# Designing a minibinder for an IS110-like transposase domain

The target is the transposase IS110-like N-terminal domain-containing protein of Actinomycetes, possibly just one domain of it. Its site is a patch of beta strands and neighbouring loops.

Target sequence: MIYRGCLHVPRMIVGVNTHKDEHVAVVVDKLGVRIGQRNLPTTNTGYVGLEHWASSLGEIDAFGVEGTGSYGAGLARFLRSQGHKVIEVNRPDRSARRRLGKSDAL

Our starting binder, a helical protein of 90 residues: QDVSKILSDDDYEIARPLFSIRFQIRADEKGYSDRIPESKRNKLNEKLFEKLIKIVVKTVKNANDVIVELFRALDRYFEKDEFEKLIKEQ

The two are predicted to dock like this:
């Protein structure tokens, strides 16, 4: 229940897929229900906007940032500078996704 | 049972990282991150996701339901010490 500043806010995690020109942030609660999603530029202004937007939705337990050694490096550095817990998220294996779709269950 | 027919590419891209974050948080809470090397944790994370996504896609119609059911199934592994069994299956 959120209103007028005297609240229990949801605890959530934020997953961030990173790309050259934009980051896609998805917020879910403890059950995995999507609270919100936003695309933000891969810029310092975009990082500030992402943090402010995500924080307005509830209490953030952690950010998971993809590609912290590449396109996600700037965002990860910024979020840590703001005191957030940042977990490095490995990039999904798209070949494994295709194998899952073609696998016969035993 | 083609996962790509049930999940769009965008939905799959969202489900996997969120699962990975939840896995790491649960592993940290249970102290497994200090006991198991990062490379092995990453392999277990991937294997568990592959196992659970196959089960979950048979019961849901969209990515929103998938993430909820994935989190529920993942939490069961940590609540019942199933994580130790998953390690042995490697």
């Amino acid at each position: 229940m959120i209103y007028r500043g005297c609240l229990h806010v949801p605890r959530m995690i934020v997953g961030v897929n990173t790309h050259k020109d934009e980051h896609v942030a998805v917020v879910v609660d403890k059950l995995g229900v999507r609270i919100g999603q936003r695309n933000l530029p891969t810029t310092n202004t975009g990082y500030v906007g992402l943090e402010h937007w995500a924080s307005s939705l509830g209490e953030i337990d952690a950010f998971g940032v993809e590609g912290t050694g590449s396109y996600g490096a700037g965002l990860a550095r910024f979020l840590r500078s703001q005191g957030h817990k940042v977990i490095e998220v490995n990039r999904p294996d798209r070949s494994a996704r295709r194998r899952l779709g073609k696998s016969d269950a035993l | 049972q083609d996962v790509s027919k049930i999940l769009s590419d965008d939905d799959y891209e969202i489900a996997r990282p969120l699962f990975s974050i939840r896995f790491q948080i649960r592993a940290d809470e249970k102290g497994y991150s200090d006991r198991i090397p990062e490379s092995k944790r990453n392999k277990l994370n991937e294997k568990l996701f592959e196992k659970l996504i196959k089960i979950v896609v048979k019961t849901v119609k969209n990515a929103n339901d998938v993430i909820v059911e994935l989190f529920r199934a993942l939490d069961r592994y940590f609540e019942k010490d199933e994580f130790e069994k998953l390690i042995k299956e490697q």

Every structure and outcome here is computed rather than measured. Each design is made from, and compared with, the best so far, which we call the incumbent.

## Helix 4 and the target's loop

We begin with N to M at position 64 and F to S at position 71. The binder's N64 grazes target R34, while its F71 lies against target I13, V28, L31 and G32. Is predicted binding tightened or loosened? Greatly loosened, by the look of it. No reliable bound arrangement emerges. Losing a large nonpolar ring is a plausible cause, though the two mutations cannot be separated.

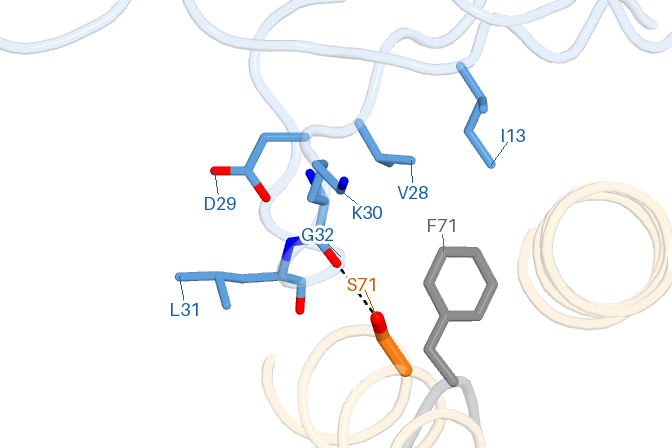
F to S at binder position 71 near target I13, V28, L31 and G32, with the old side chain gray, the new one orange and target residues blue. These views use one predicted model apiece and draw its polar contacts as dashes; the text follows the consensus of the predictions, so the two can differ.

## Helices 2 and 3, from rim to centre

Next come D to K at position 9 and N to E at position 42, where the old residues skim target R97 and N90 respectively. Does this variant gain or lose predicted affinity? It gains, and becomes the incumbent. K9 finds no lasting partner and E42 still only skims N90, so the contacts do not explain the gain.

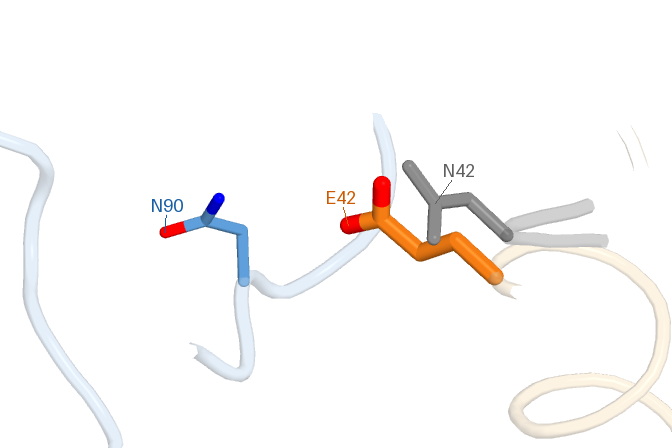
N to E at binder position 42, beside target N90.

In this incumbent, the binder's P17 rests on target G15, G64 and E66. Does P to I at position 17 disrupt the modelled association? No, it promotes it, and we carry this mutation forward too. I17 covers target G15, N17, E66 and V89, although binder I21 loses touch with target F63. Isoleucine probably fills the space over the strands better, and it restores a backbone hydrogen-bond donor to the helix.

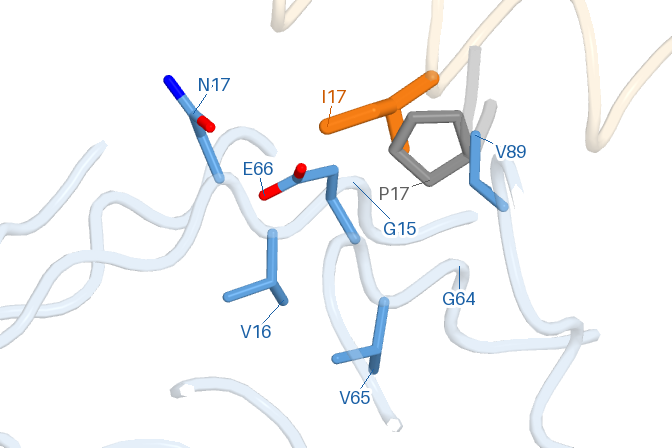
P to I at binder position 17, among target G15, N17, G64, E66 and V89.

## Along the faces of helices 2 and 4

Take R to D at position 16 with I to T at position 67. R16 brushes target E66, V89 and N90, and I67 sits on target G32. Is binding expected to tighten or loosen? To loosen sharply, with no dependable placement of the binder. Aspartate might repel target E66, and threonine offers G32 less nonpolar cover; either could contribute.

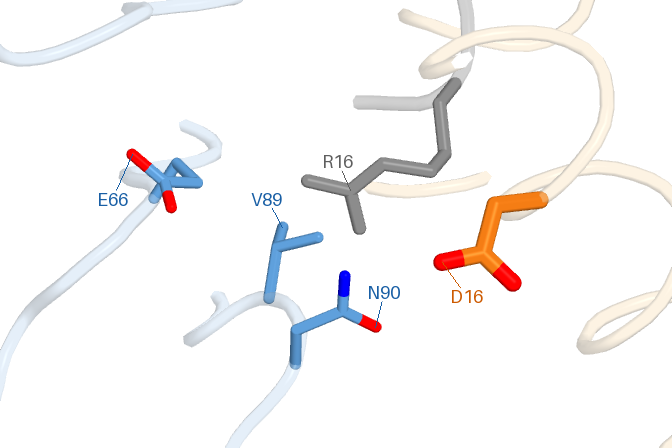
R to D at binder position 16, laid onto the earlier pose near target E66, V89 and N90.

The binder's E13 just reaches target N17. Tell me whether E to Q at position 13 gains or loses predicted affinity. Neither; it is about unchanged. Q13 lightly meets target N17 and E66, suggesting that charge matters little at this edge.

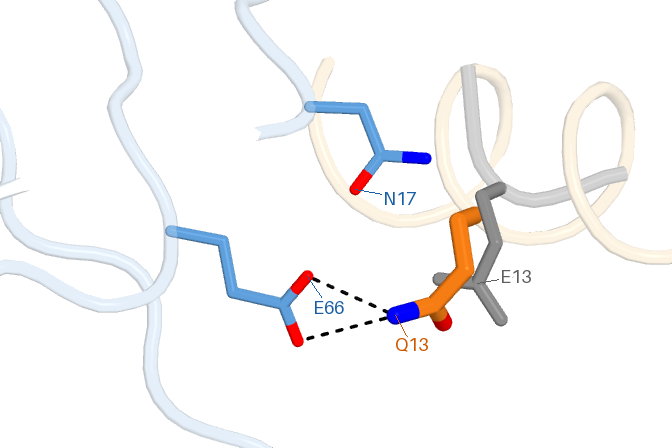
E to Q at binder position 13, near target N17 and E66.

The binder's Q24 leans on target I87. Does Q to W at position 24 disrupt the predicted association? Yes, severely. W24 keeps no consistent contact with the target. Perhaps the rigid ring cannot settle where the slender glutamine does.

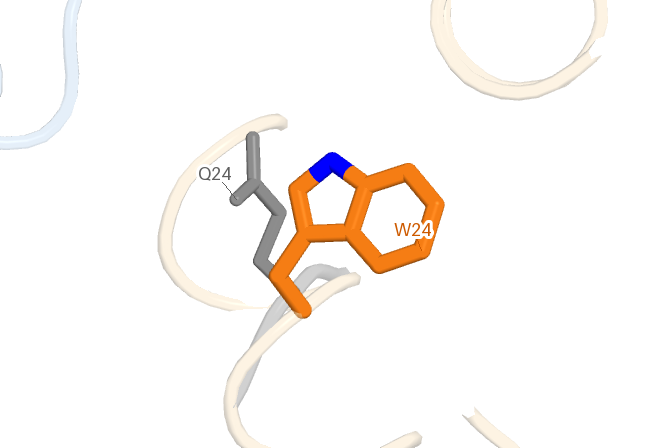
Q to W at binder position 24, with the old binder laid onto the new pose and no target residue near enough to draw.

Return to the binder's I67, over target G32. With I to G at position 67, is modelled binding tightened or loosened? Loosened, by the look of it. G67 makes only faint contact with target L31 and G32. A target glycine leaves its backbone open to a covering side chain, which G67 cannot supply; glycine may also weaken the helix.

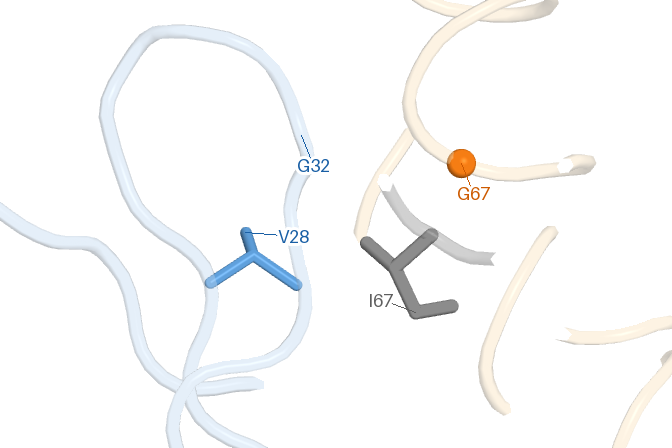
I to G at binder position 67, opposite target V28 and G32.

The binder's L18 nestles against target I13, G15 and V28. Does L to I at position 18 gain or lose computed affinity? Neither, to any clear degree. I18 keeps those partners and adds V26, while binder F71 trades target I13 for K30. Either isomer seems to suit this nonpolar patch.

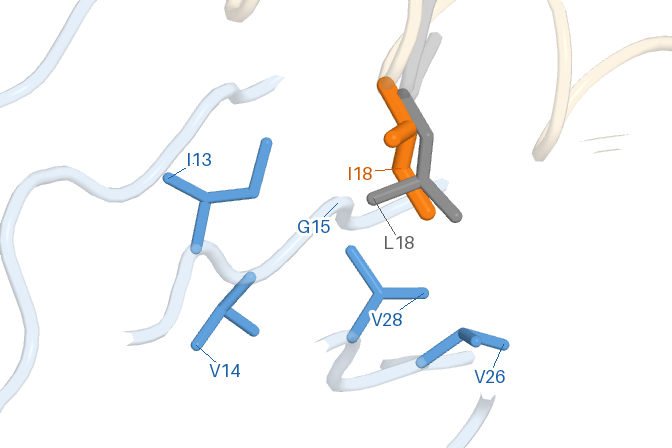
L to I at binder position 18, against target I13, G15, V26 and V28.

Does I to L at position 67, again over target G32, disrupt the predicted association? No, it is essentially unaffected. L67 covers G32 and reaches target V28, and binder L18 picks up target V26. Comparable nonpolar bulk apparently does the same job, and the added contacts bring no clear benefit.

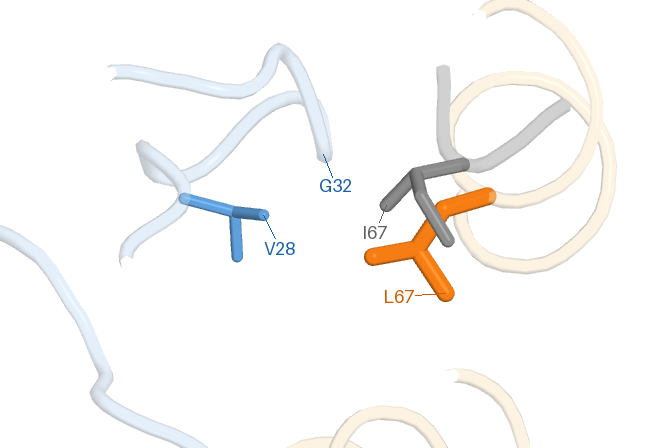
I to L at binder position 67, beside target V28 and G32.

## Around the central patch

Consider E to A at position 46 with V to T at position 68. E46, in helix 3, grazes target N90, and V68 lies on target G32 and V33. Is predicted binding tightened or loosened? Seemingly neither. A46 grazes target P92, and T68 only skims L31, G32 and V33. Threonine's valine-like shape may be enough here.

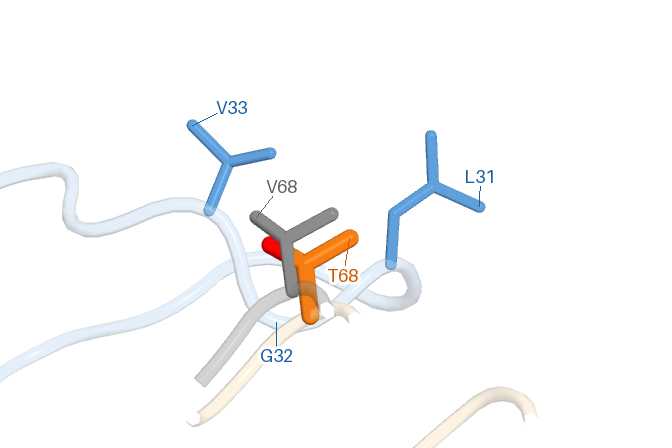
V to T at binder position 68, next to target L31, G32 and V33.

The binder's D28 forms a salt bridge with target K85. Tell me whether D to N at position 28 gains or loses predicted affinity. Neither; it stays much the same. N28 has no regular partner, and binder L18 loses target G15. However, binder Q24 now hydrogen-bonds to the backbone of target E88, and binder I25 meets target I87. These may compensate, or the bridge may be worth little.

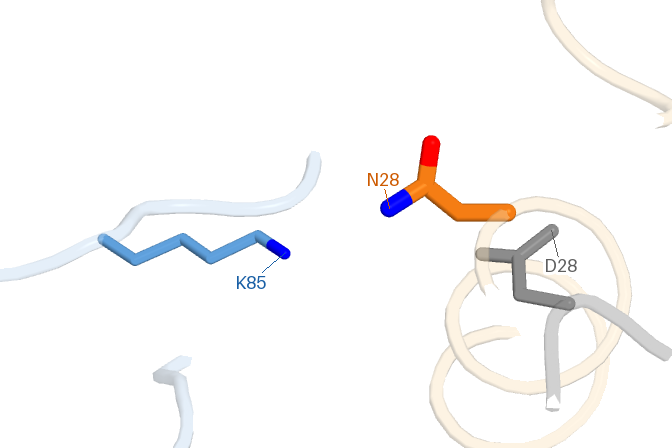
D to N at binder position 28, near target K85.

## The two ends of the site

Now pair E to L at position 13 with F to D at position 71. E13 brushes target N17, and F71 covers target I13, V28, L31 and G32. Is the modelled association disrupted? Yes, heavily. The binder shifts, and D71 merely grazes target K30, L31 and G32. L13 meets target N17 and P92, binder Y12 also reaches P92, and binder V3 and Y12 find target L100. A charge facing a nonpolar patch is the likelier culprit, though it is not isolated.

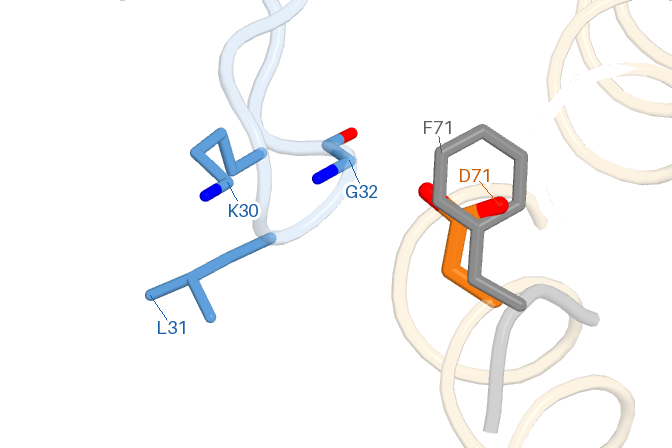
F to D at binder position 71, near target K30, L31 and G32, with the old binder laid onto the new pose.

From those same residues and contacts, try E to D at position 13 and F to M at position 71. Is predicted binding tightened or loosened? Seemingly neither. D13 still brushes target N17, M71 lightly touches target I13, L31 and G32, and binder I14 gains target G15. Long, flexible methionine may partly stand in for the ring.

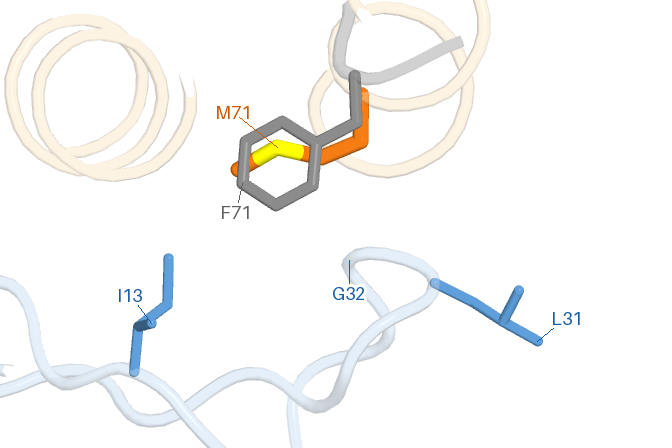
F to M at binder position 71, near target I13, L31 and G32, with the old binder laid onto the new pose.

What about E to H at position 13 with R to V at position 16? E13 has its slight contact with target N17, and R16 with E66, V89 and N90. Is computed affinity gained or lost? Neither, appreciably. H13 lies against target N17 and P92 and hydrogen-bonds to E66, while V16 also meets P92. This rim seems permissive, and arginine is dispensable, at least in this pairing.

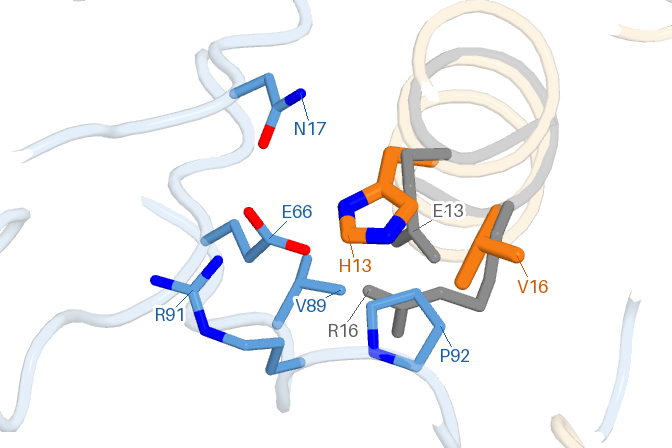
E to H at binder position 13 and R to V at 16, near target N17, E66, V89 and P92, with the old binder laid onto the new pose.

Does F to I at position 71, alone, disrupt the predicted association, given that the ring spans target I13, V28, L31 and G32? Yes, it does. I71 holds only L31 and G32, and the salt bridge from binder D11 to target R34 disappears. Being nonpolar seems insufficient: isoleucine probably lacks the reach of phenylalanine or methionine.

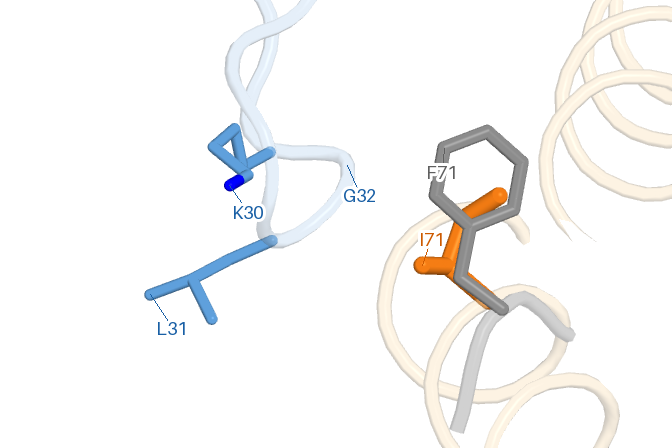
F to I at binder position 71, near target K30, L31 and G32, with the old binder laid onto the new pose.

## Helix 2 across the strands

Here we have I to W at position 21 and Q to N at position 24. I21 sits on target I13 and G64, and Q24 on target I87. Is binding expected to tighten or loosen? To loosen greatly. The binder moves, W21 retains only I13, and N24 has no stable contact. Binder I17 loses target G15, and F71 loses target I13 and V28. Tryptophan may wedge the helix away, or asparagine may be too short, or both.

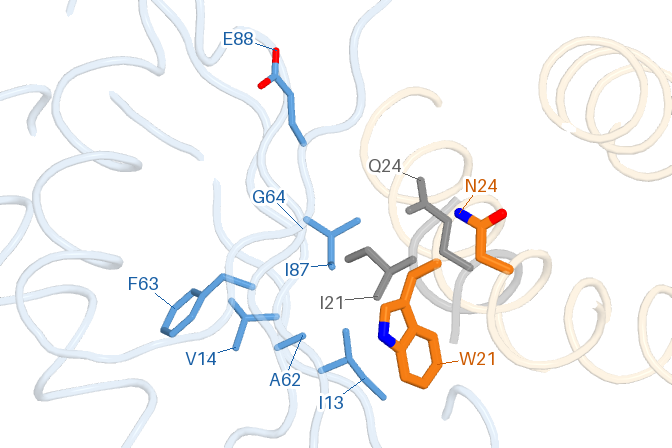
I to W at binder position 21 and Q to N at 24, near target I13, A62, G64 and I87.

Tell me whether I to L at position 21, over target I13 and G64, gains or loses predicted affinity. Neither; it is roughly level. L21 keeps both partners and spreads onto A62, F63 and I87. A medium aliphatic side chain appears sufficient, whichever way it branches.

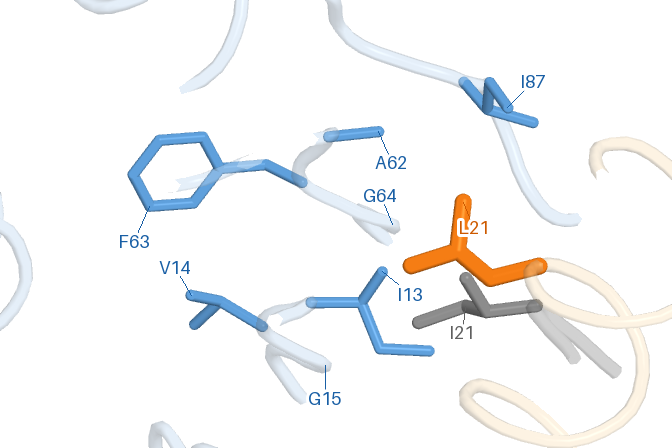
I to L at binder position 21, against target I13, A62, F63, G64 and I87.

Take R to Q at position 22 with D to Q at position 28. R22 hydrogen-bonds to the backbone of target K30, and D28 pairs with target K85. Is the modelled association disrupted? No, it is about the same. Q22 preserves the hydrogen bond, which needs a donor but no charge. Q28 only skims K85, again suggesting that this salt bridge is optional.

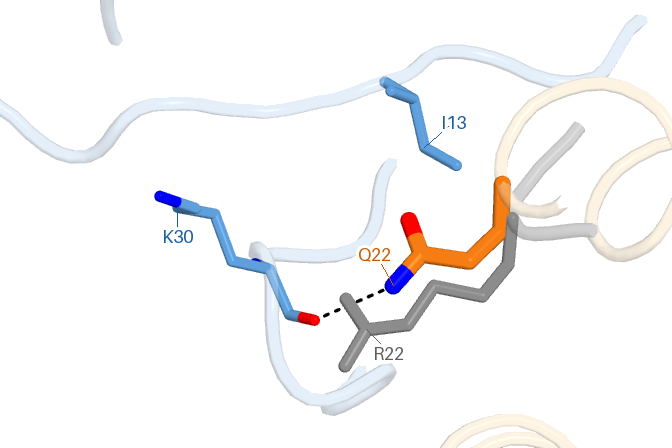
R to Q at binder position 22, near target I13 and K30.

## What this target wants

The best design overall carries D to K at position 9, N to E at position 42 and P to I at position 17. Its modelled interface is confident, and it is predicted to bind far better than the start.

Final sequence: QDVSKILSKDDYEIARILFSIRFQIRADEKGYSDRIPESKREKLNEKLFEKLIKIVVKTVKNANDVIVELFRALDRYFEKDEFEKLIKEQ

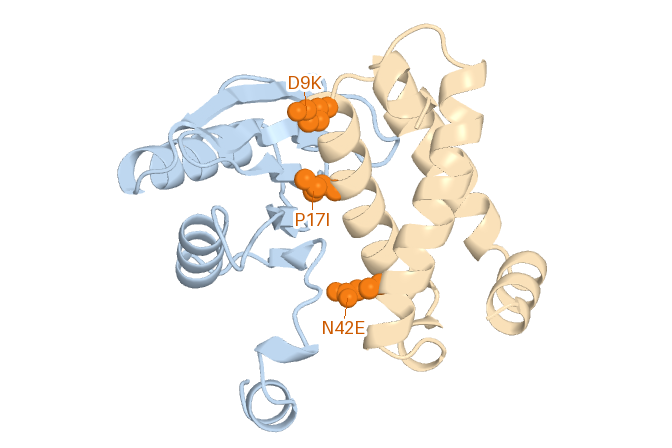
The final complex, with the target pale blue, the binder pale orange and side chains that differ from the start as orange spheres.

The predictions favor a fitted nonpolar face. On helix 2, that means isoleucine at 17 over target G15 and V89, and leucine or isoleucine at 18 and 21 around target I13. On helix 4, it means isoleucine or leucine at 67 over target G32, and phenylalanine at 71, with methionine tolerated in the pairing tried.

Around that face, they favor glutamine at 24 against target I87 and a hydrogen-bond donor at 22 for the backbone of target K30. Binder I14 against target V26 and D11 paired with target R34 also belong to the interface, but are never varied. Positions 13, 28 and 68 seem more forgiving, and extra contacts alone do not ensure a gain.

The predictions argue against proline at 17, tryptophan at 24, glycine at 67 and isoleucine at 71. Serine or aspartate at 71, tryptophan at 21, asparagine at 24, aspartate at 16 and threonine at 67 also look risky, though each is seen only alongside another mutation.